The target was a DUF3303 domain-containing protein from Thermoplasma: MAFVIFKSKGDDENAINNFLQEDRVSRMTVLKRDGSMYGEDGTIYLFEGNDEAVNYVKSIKPASMVELDSKEAEKIYRKIKEENDNAEEGMGFVFG

The starting binder was a nanobody, numbered here sequentially along its chain: QVQLQESGGGLVQAGGSLRLSCAASGSTSSIKAMGWYRQAPGKQRELVAVIAGRYTNYADSVKGRFTISRDNAKNTVYLQMDSLRPEDTAVYYCNAFDDSDGGTTYWGQGTQVTVSS

Predicted starting complex, target first:
Amino acid sequence: MAFVIFKSKGDDENAINNFLQEDRVSRMTVLKRDGSMYGEDGTIYLFEGNDEAVNYVKSIKPASMVELDSKEAEKIYRKIKEENDNAEEGMGFVFG
Amino acid sequence: QVQLQESGGGLVQAGGSLRLSCAASGSTSSIKAMGWYRQAPGKQRELVAVIAGRYTNYADSVKGRFTISRDNAKNTVYLQMDSLRPEDTAVYYCNAFDDSDGGTTYWGQGTQVTVSS
């Protein structure tokens, strides 16, 4: 299972919503988080899928989103997985 | 394999218009997205516009001036560029995302757009 994390400035809501509603993107596992919890400015979006799906979202992402460096993204991904394993708000999405 | 051929570039005065075309040939049935990027001398290549089915997205610097469209019957994507500015001067590249083999991106050779003041 592959993943990618994008960071947004937070002001391009229409473009981001349009991207998230795109046919193939809308079928992926997606998690939205406040980036400050992970040492990032703005909002982060975690996408999980096979390699083709991850490469697809990279190919069509909004210009306002920036792909995080792979080492930083893996660190954030592990933290998110730990949070999901240790705590639930009653309704959490399992991403993967 | 997919081959991409751009056309329609050239010299135009500021305020003018150009229409770029990108024709895809070869094994095109697995193309899921097409787009336009540009690169000015000494700068990194940047996204201009992308189209995937009904989804489109544009760089902030071109919103309202440029329009991407696709003719699926011709496997051709277009970039209509209006209200051109000297800052739009660049080599414009078409690309295509093919979903075979875990996802592959193909690039055209590029077409020069020069906007004079």

The site comprised target helix residues, including N18, F19, R24, E52, N55, Y56, S59 and I60, and loop residues such as E22, P62 and A63. Every structure and every effect described here came from computational prediction, and none was measured.

The first mutant carried A33N in the binder's CDR1, where alanine grazed target Y56, S59 and I60. Predicted binding was far weaker than for the starting design. The model could not place the binder reliably, perhaps because a larger, polar side chain did not fit that space.

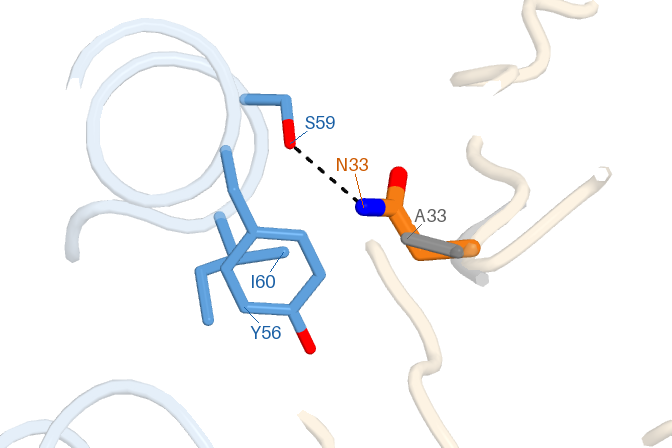
A33N beside target Y56, S59 and I60, with the old side chain gray, the new one orange and target residues blue. The close-ups each come from a single predicted structure, whose polar contacts are dashed; some don't hold up in repeat predictions, and the text doesn't count them.

N57H replaced a CDR2 asparagine that rested against target P62. This mutant ranked far worse, with no dependable binding arrangement. The imidazole ring may have been too bulky beside the target loop.

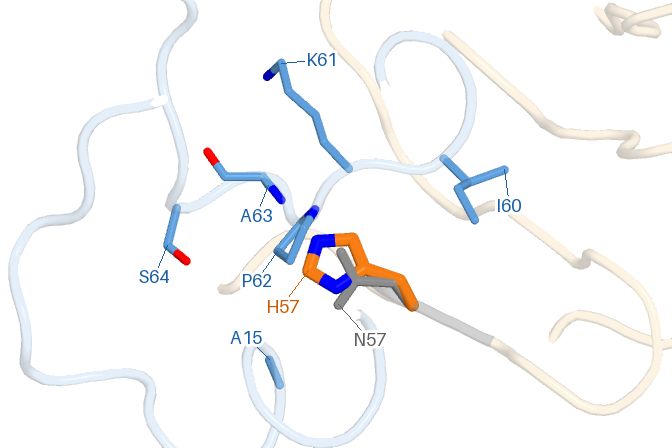
N57H overlaid on the earlier pose, near target P62 and A63.

N57D changed the same asparagine, together with F97Y in CDR3, where phenylalanine lay against target N55, Y56 and S59. Predicted binding improved, and this mutant became the current lead. D57 kept the P62 contact and added a hydrogen bond to the target's A63 backbone, while Y97 kept the old ring's contacts. A carboxylate is a good acceptor for a backbone NH, but the gain could not be assigned to either edit alone.

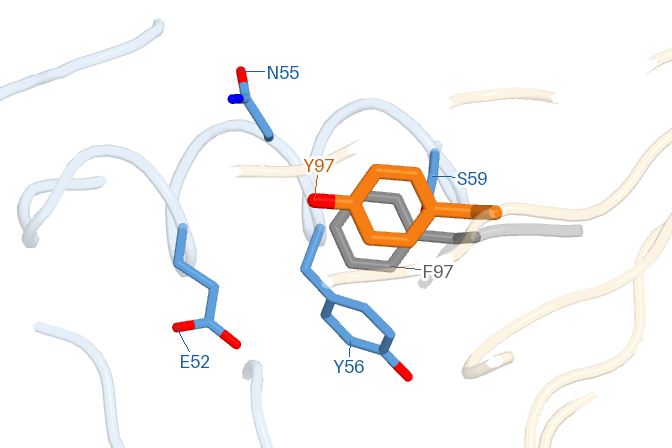
F97Y with target E52, N55, Y56 and S59.

In CDR2, A52H replaced an alanine that lightly brushed target Y56 and I60. The mutant was predicted to bind far worse than the current lead, and its placement was uncertain. As at binder position 33, the light contact may have reflected a space with little room to spare.

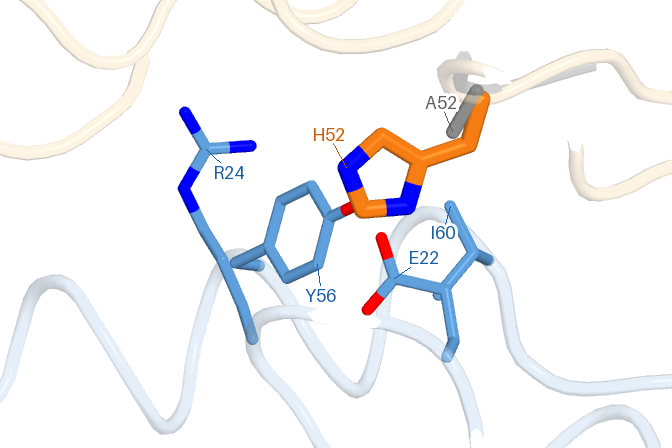
A52H overlaid on the earlier pose, near target Y56 and I60.

S30G altered a CDR1 serine with no consistent target contact, while D57N reverted the aspartate that touched target P62 and bonded to A63. Predicted binding was greatly reduced, and no reliable complex emerged. Losing the carboxylate or loosening CDR1 could have been responsible, though asparagine had been tolerated in the starting design.

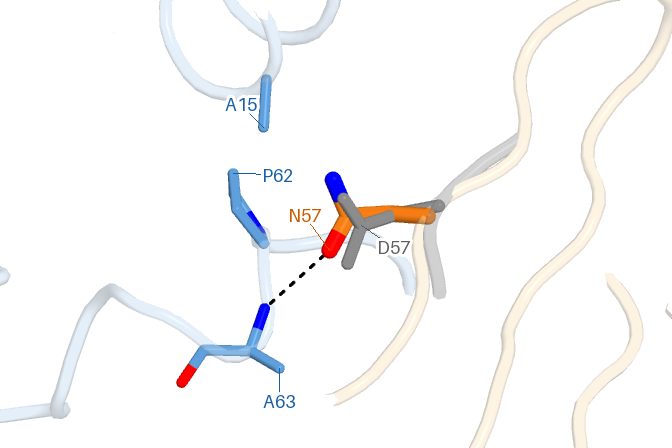
D57N with target A15, P62 and A63.

D57G removed that side chain from beside target P62 and A63 altogether. The mutant ranked far worse and could not be docked with confidence. Glycine offered no side chain for packing or hydrogen bonding, and probably made CDR2 more flexible.

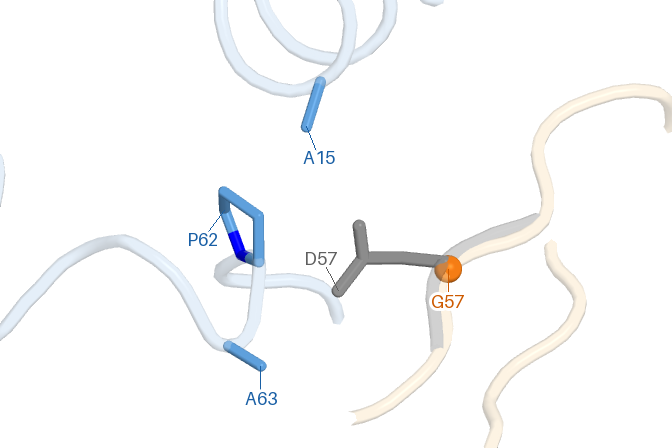
D57G overlaid on the earlier pose, near target A15, P62 and A63.

D99Y replaced a CDR3 aspartate that touched target E52, placing two negative charges close together. Predicted binding was much weaker, with no trustworthy pose. Any relief from removing the charge was presumably outweighed by the bulk of the ring.

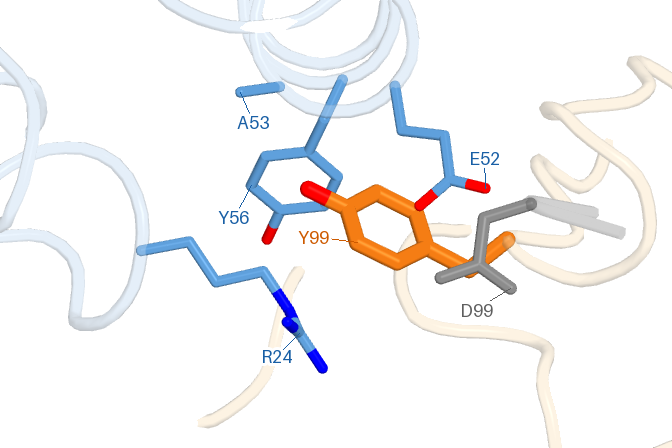
D99Y with target R24, E52 and Y56.

T56Y changed a CDR2 threonine whose backbone hydrogen-bonded to target N18. This mutant was predicted to bind worse. Y56 of the binder made no lasting target contact, suggesting that a side-chain change had shifted the backbone out of bonding position.

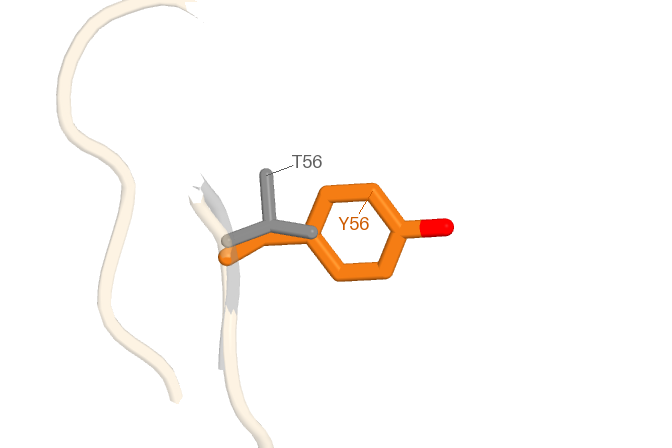
T56Y, with no target residue close enough to draw.

Y55K and Y58R came together in CDR2. Binder Y55 nestled among target N18, F19, E22 and I60 and hydrogen-bonded to the I60 backbone, whereas binder Y58 only skimmed A63. The pair ranked far worse, leaving the binding mode unresolved. Losing the well-connected Y55 was the likelier cause, although the edits were not separated.

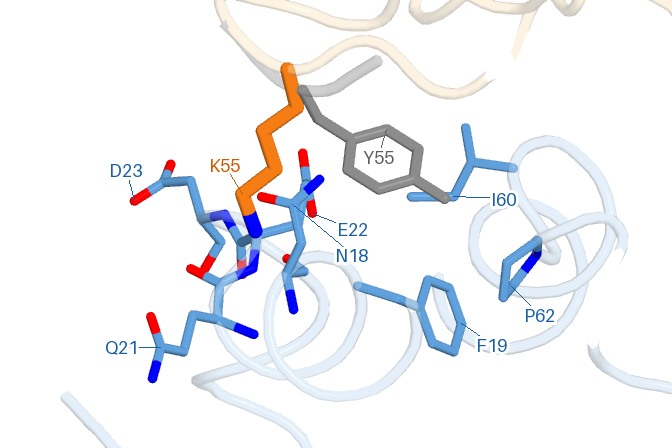
Y55K overlaid on the earlier pose, near target N18, F19, E22 and I60.

Y55F removed the hydroxyl that bonded to target I60, and T56S trimmed the residue whose backbone bonded to N18. Predicted binding fell sharply, and the model found no convincing arrangement. The ring alone may have been insufficient, but T56S could also have disturbed the loop.

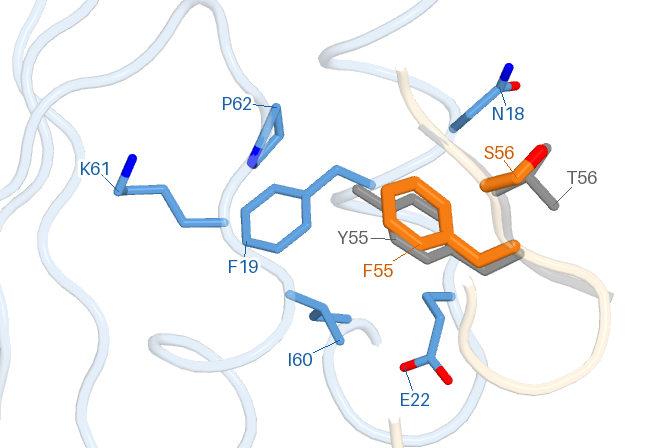
Y55F and T56S with target N18, F19, E22 and I60.

V50F enlarged a CDR2 valine that sat against target I60, while D99H replaced the aspartate beside E52. The mutant was predicted to bind far worse and had no reliable placement. Either new ring might have crowded the interface.

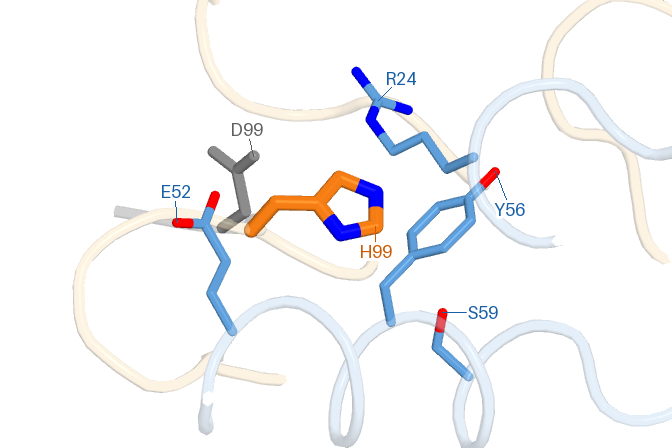
D99H overlaid on the earlier pose, near target R24, E52 and Y56.

K32E reversed the charge of a CDR1 lysine that leaned on target Y56 and lay near the positive R24. Predicted binding was stronger, and the edit joined N57D and F97Y in the current lead. E32 retained the Y56 contact. No salt bridge appeared for it at this stage, so relief of repulsion from R24 was the likely benefit.

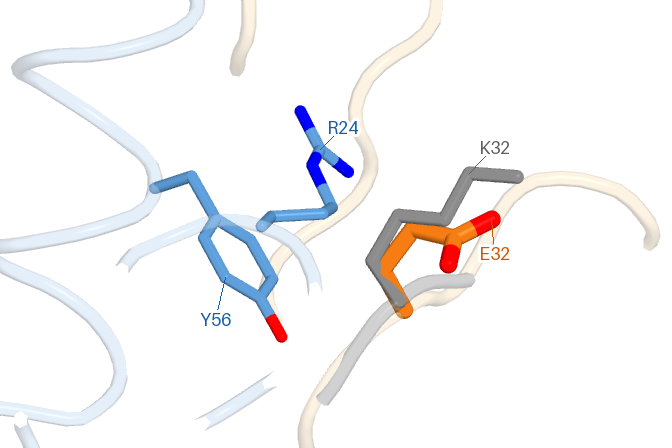
K32E with target R24 and Y56.

Y55L, on its own, replaced the tyrosine held among target N18, F19, E22 and I60. It ranked far below the current lead, with no credible docking. Leucine lacked both the flat ring and the hydroxyl, so hydrophobicity alone apparently could not satisfy this site.

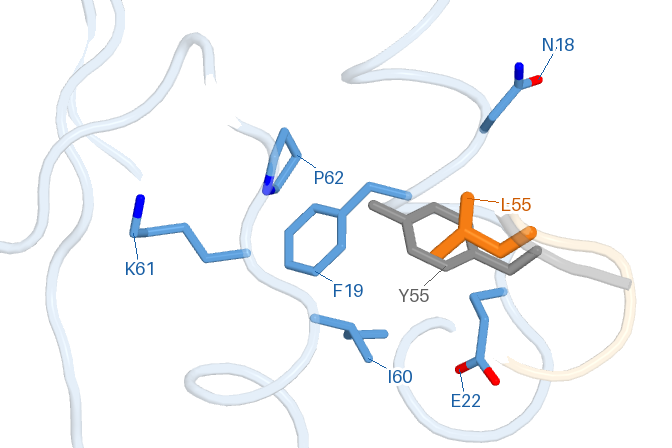
Y55L with target N18, F19, E22 and I60.

G103L added a side chain to a CDR3 glycine that just reached target N55. Predicted binding was greatly reduced. Leucine did press against N55, but binder D99 lost its contact with target E52. The loop may have rearranged to accommodate the leucine, costing more than the new contact returned.

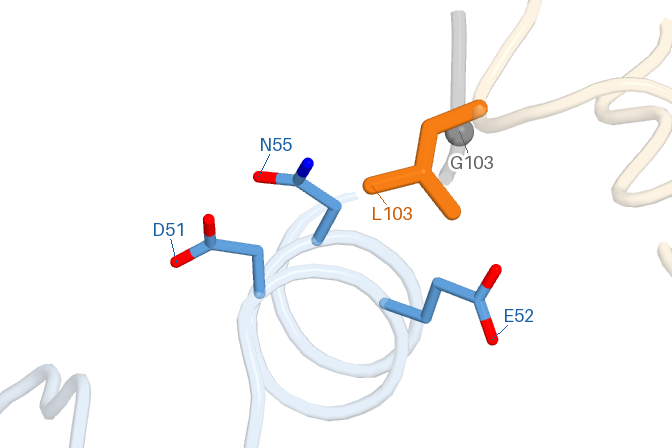
G103L with target D51, E52 and N55.

D99S replaced the aspartate that, in the current lead, formed a salt bridge with target R24 but also sat against the negative E52. This mutant ranked better and became the current lead. S99 still touched E52, and binder Y97 gained a hydrogen bond to it, although binder E32 now lay near its charge. Serine probably succeeded by removing repulsion without the bulk of tyrosine or histidine, even at the price of a salt bridge.

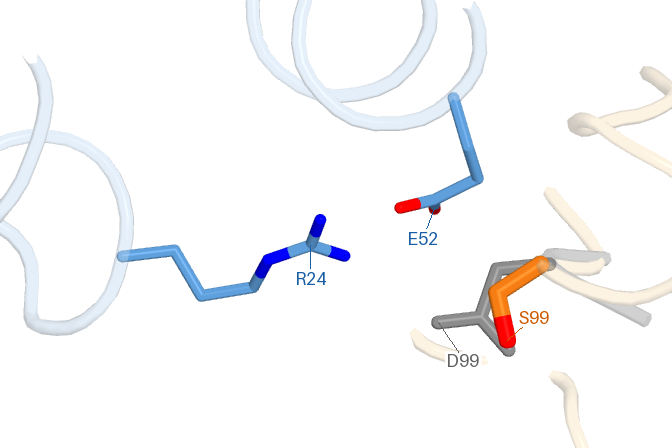
D99S with target R24 and E52.

V50R replaced the valine against target I60, and Y58G removed the tyrosine that skimmed A63. Predicted binding was weaker. R50 contacted target S59 and I60 and hydrogen-bonded to the backbones of S59 and K61, but brought its positive charge close to K61. G58 remained in marginal contact with A63. Repulsion or a more flexible CDR2 may have outweighed the new bonds.

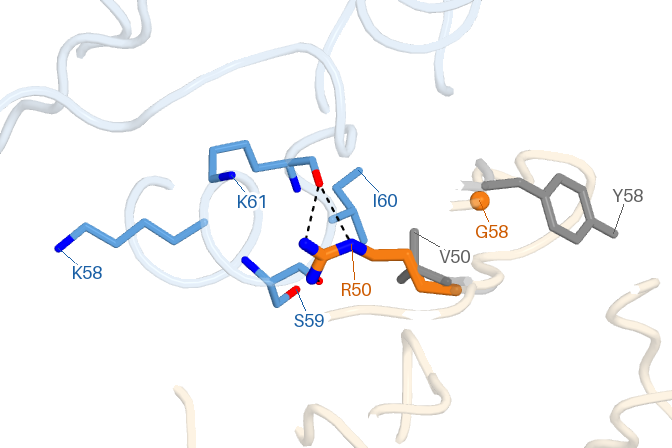
V50R and Y58G with target K58, S59, I60 and K61.

D57G was then tried in the current lead, again removing the aspartate that touched target P62 and bonded to A63. It was predicted to bind far worse. G57 held no stable target contact, so the gains at binder positions 32 and 99 apparently could not replace this anchor.

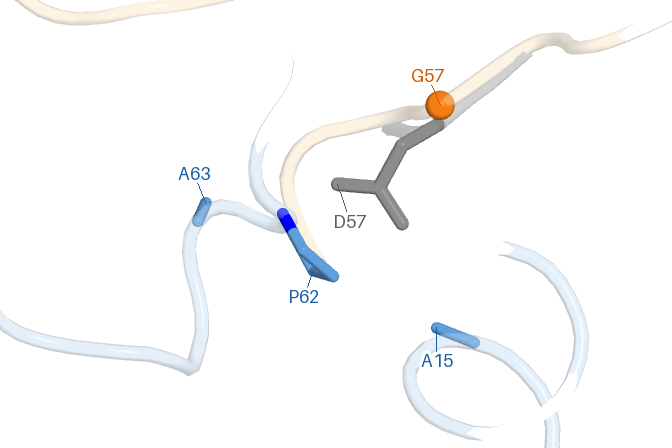
D57G with target A15, P62 and A63.

The best design overall carried K32E, N57D, F97Y and D99S, and ranked far better than the start: QVQLQESGGGLVQAGGSLRLSCAASGSTSSIEAMGWYRQAPGKQRELVAVIAGRYTDYADSVKGRFTISRDNAKNTVYLQMDSLRPEDTAVYYCNAYDSSDGGTTYWGQGTQVTVSS

Its interface was confidently predicted. Binder E32 now formed a salt bridge with target R24, and binder framework residue K63 formed one with target D12.

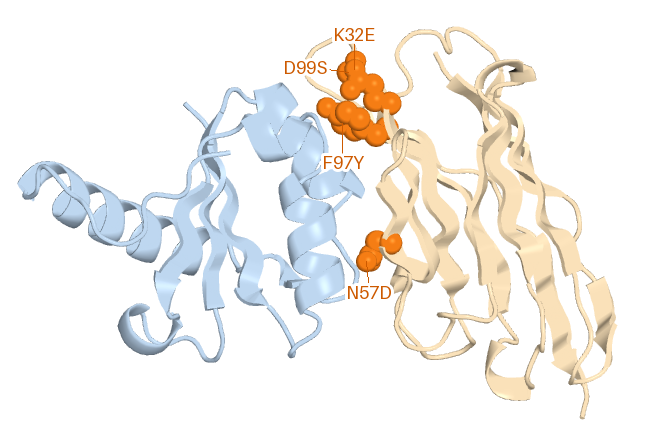
The whole final complex, with the target pale blue, the binder pale orange and side chains that differ from the start as orange spheres.

The predictions favored a binder anchored through CDR2: tyrosine at 55 against target N18, F19, E22 and I60, threonine at 56 with its backbone bonded to N18, aspartate at 57 beside P62 and A63, and a compact valine at 50 against I60. Along the target's helix, they favored an aromatic residue at binder 97 over N55, Y56 and S59, with tyrosine also able to bond to E52. They preferred an acidic side chain at binder 32, facing R24, and a small, neutral one at 99, beside E52. They argued against enlarging binder A33, A52 or G103, placing rings at 56, 57 or 99, replacing Y55, or stripping position 57 to glycine. Mutants that added contacts could still rank worse, whereas edits that removed a like-charge pairing without adding bulk improved predicted binding.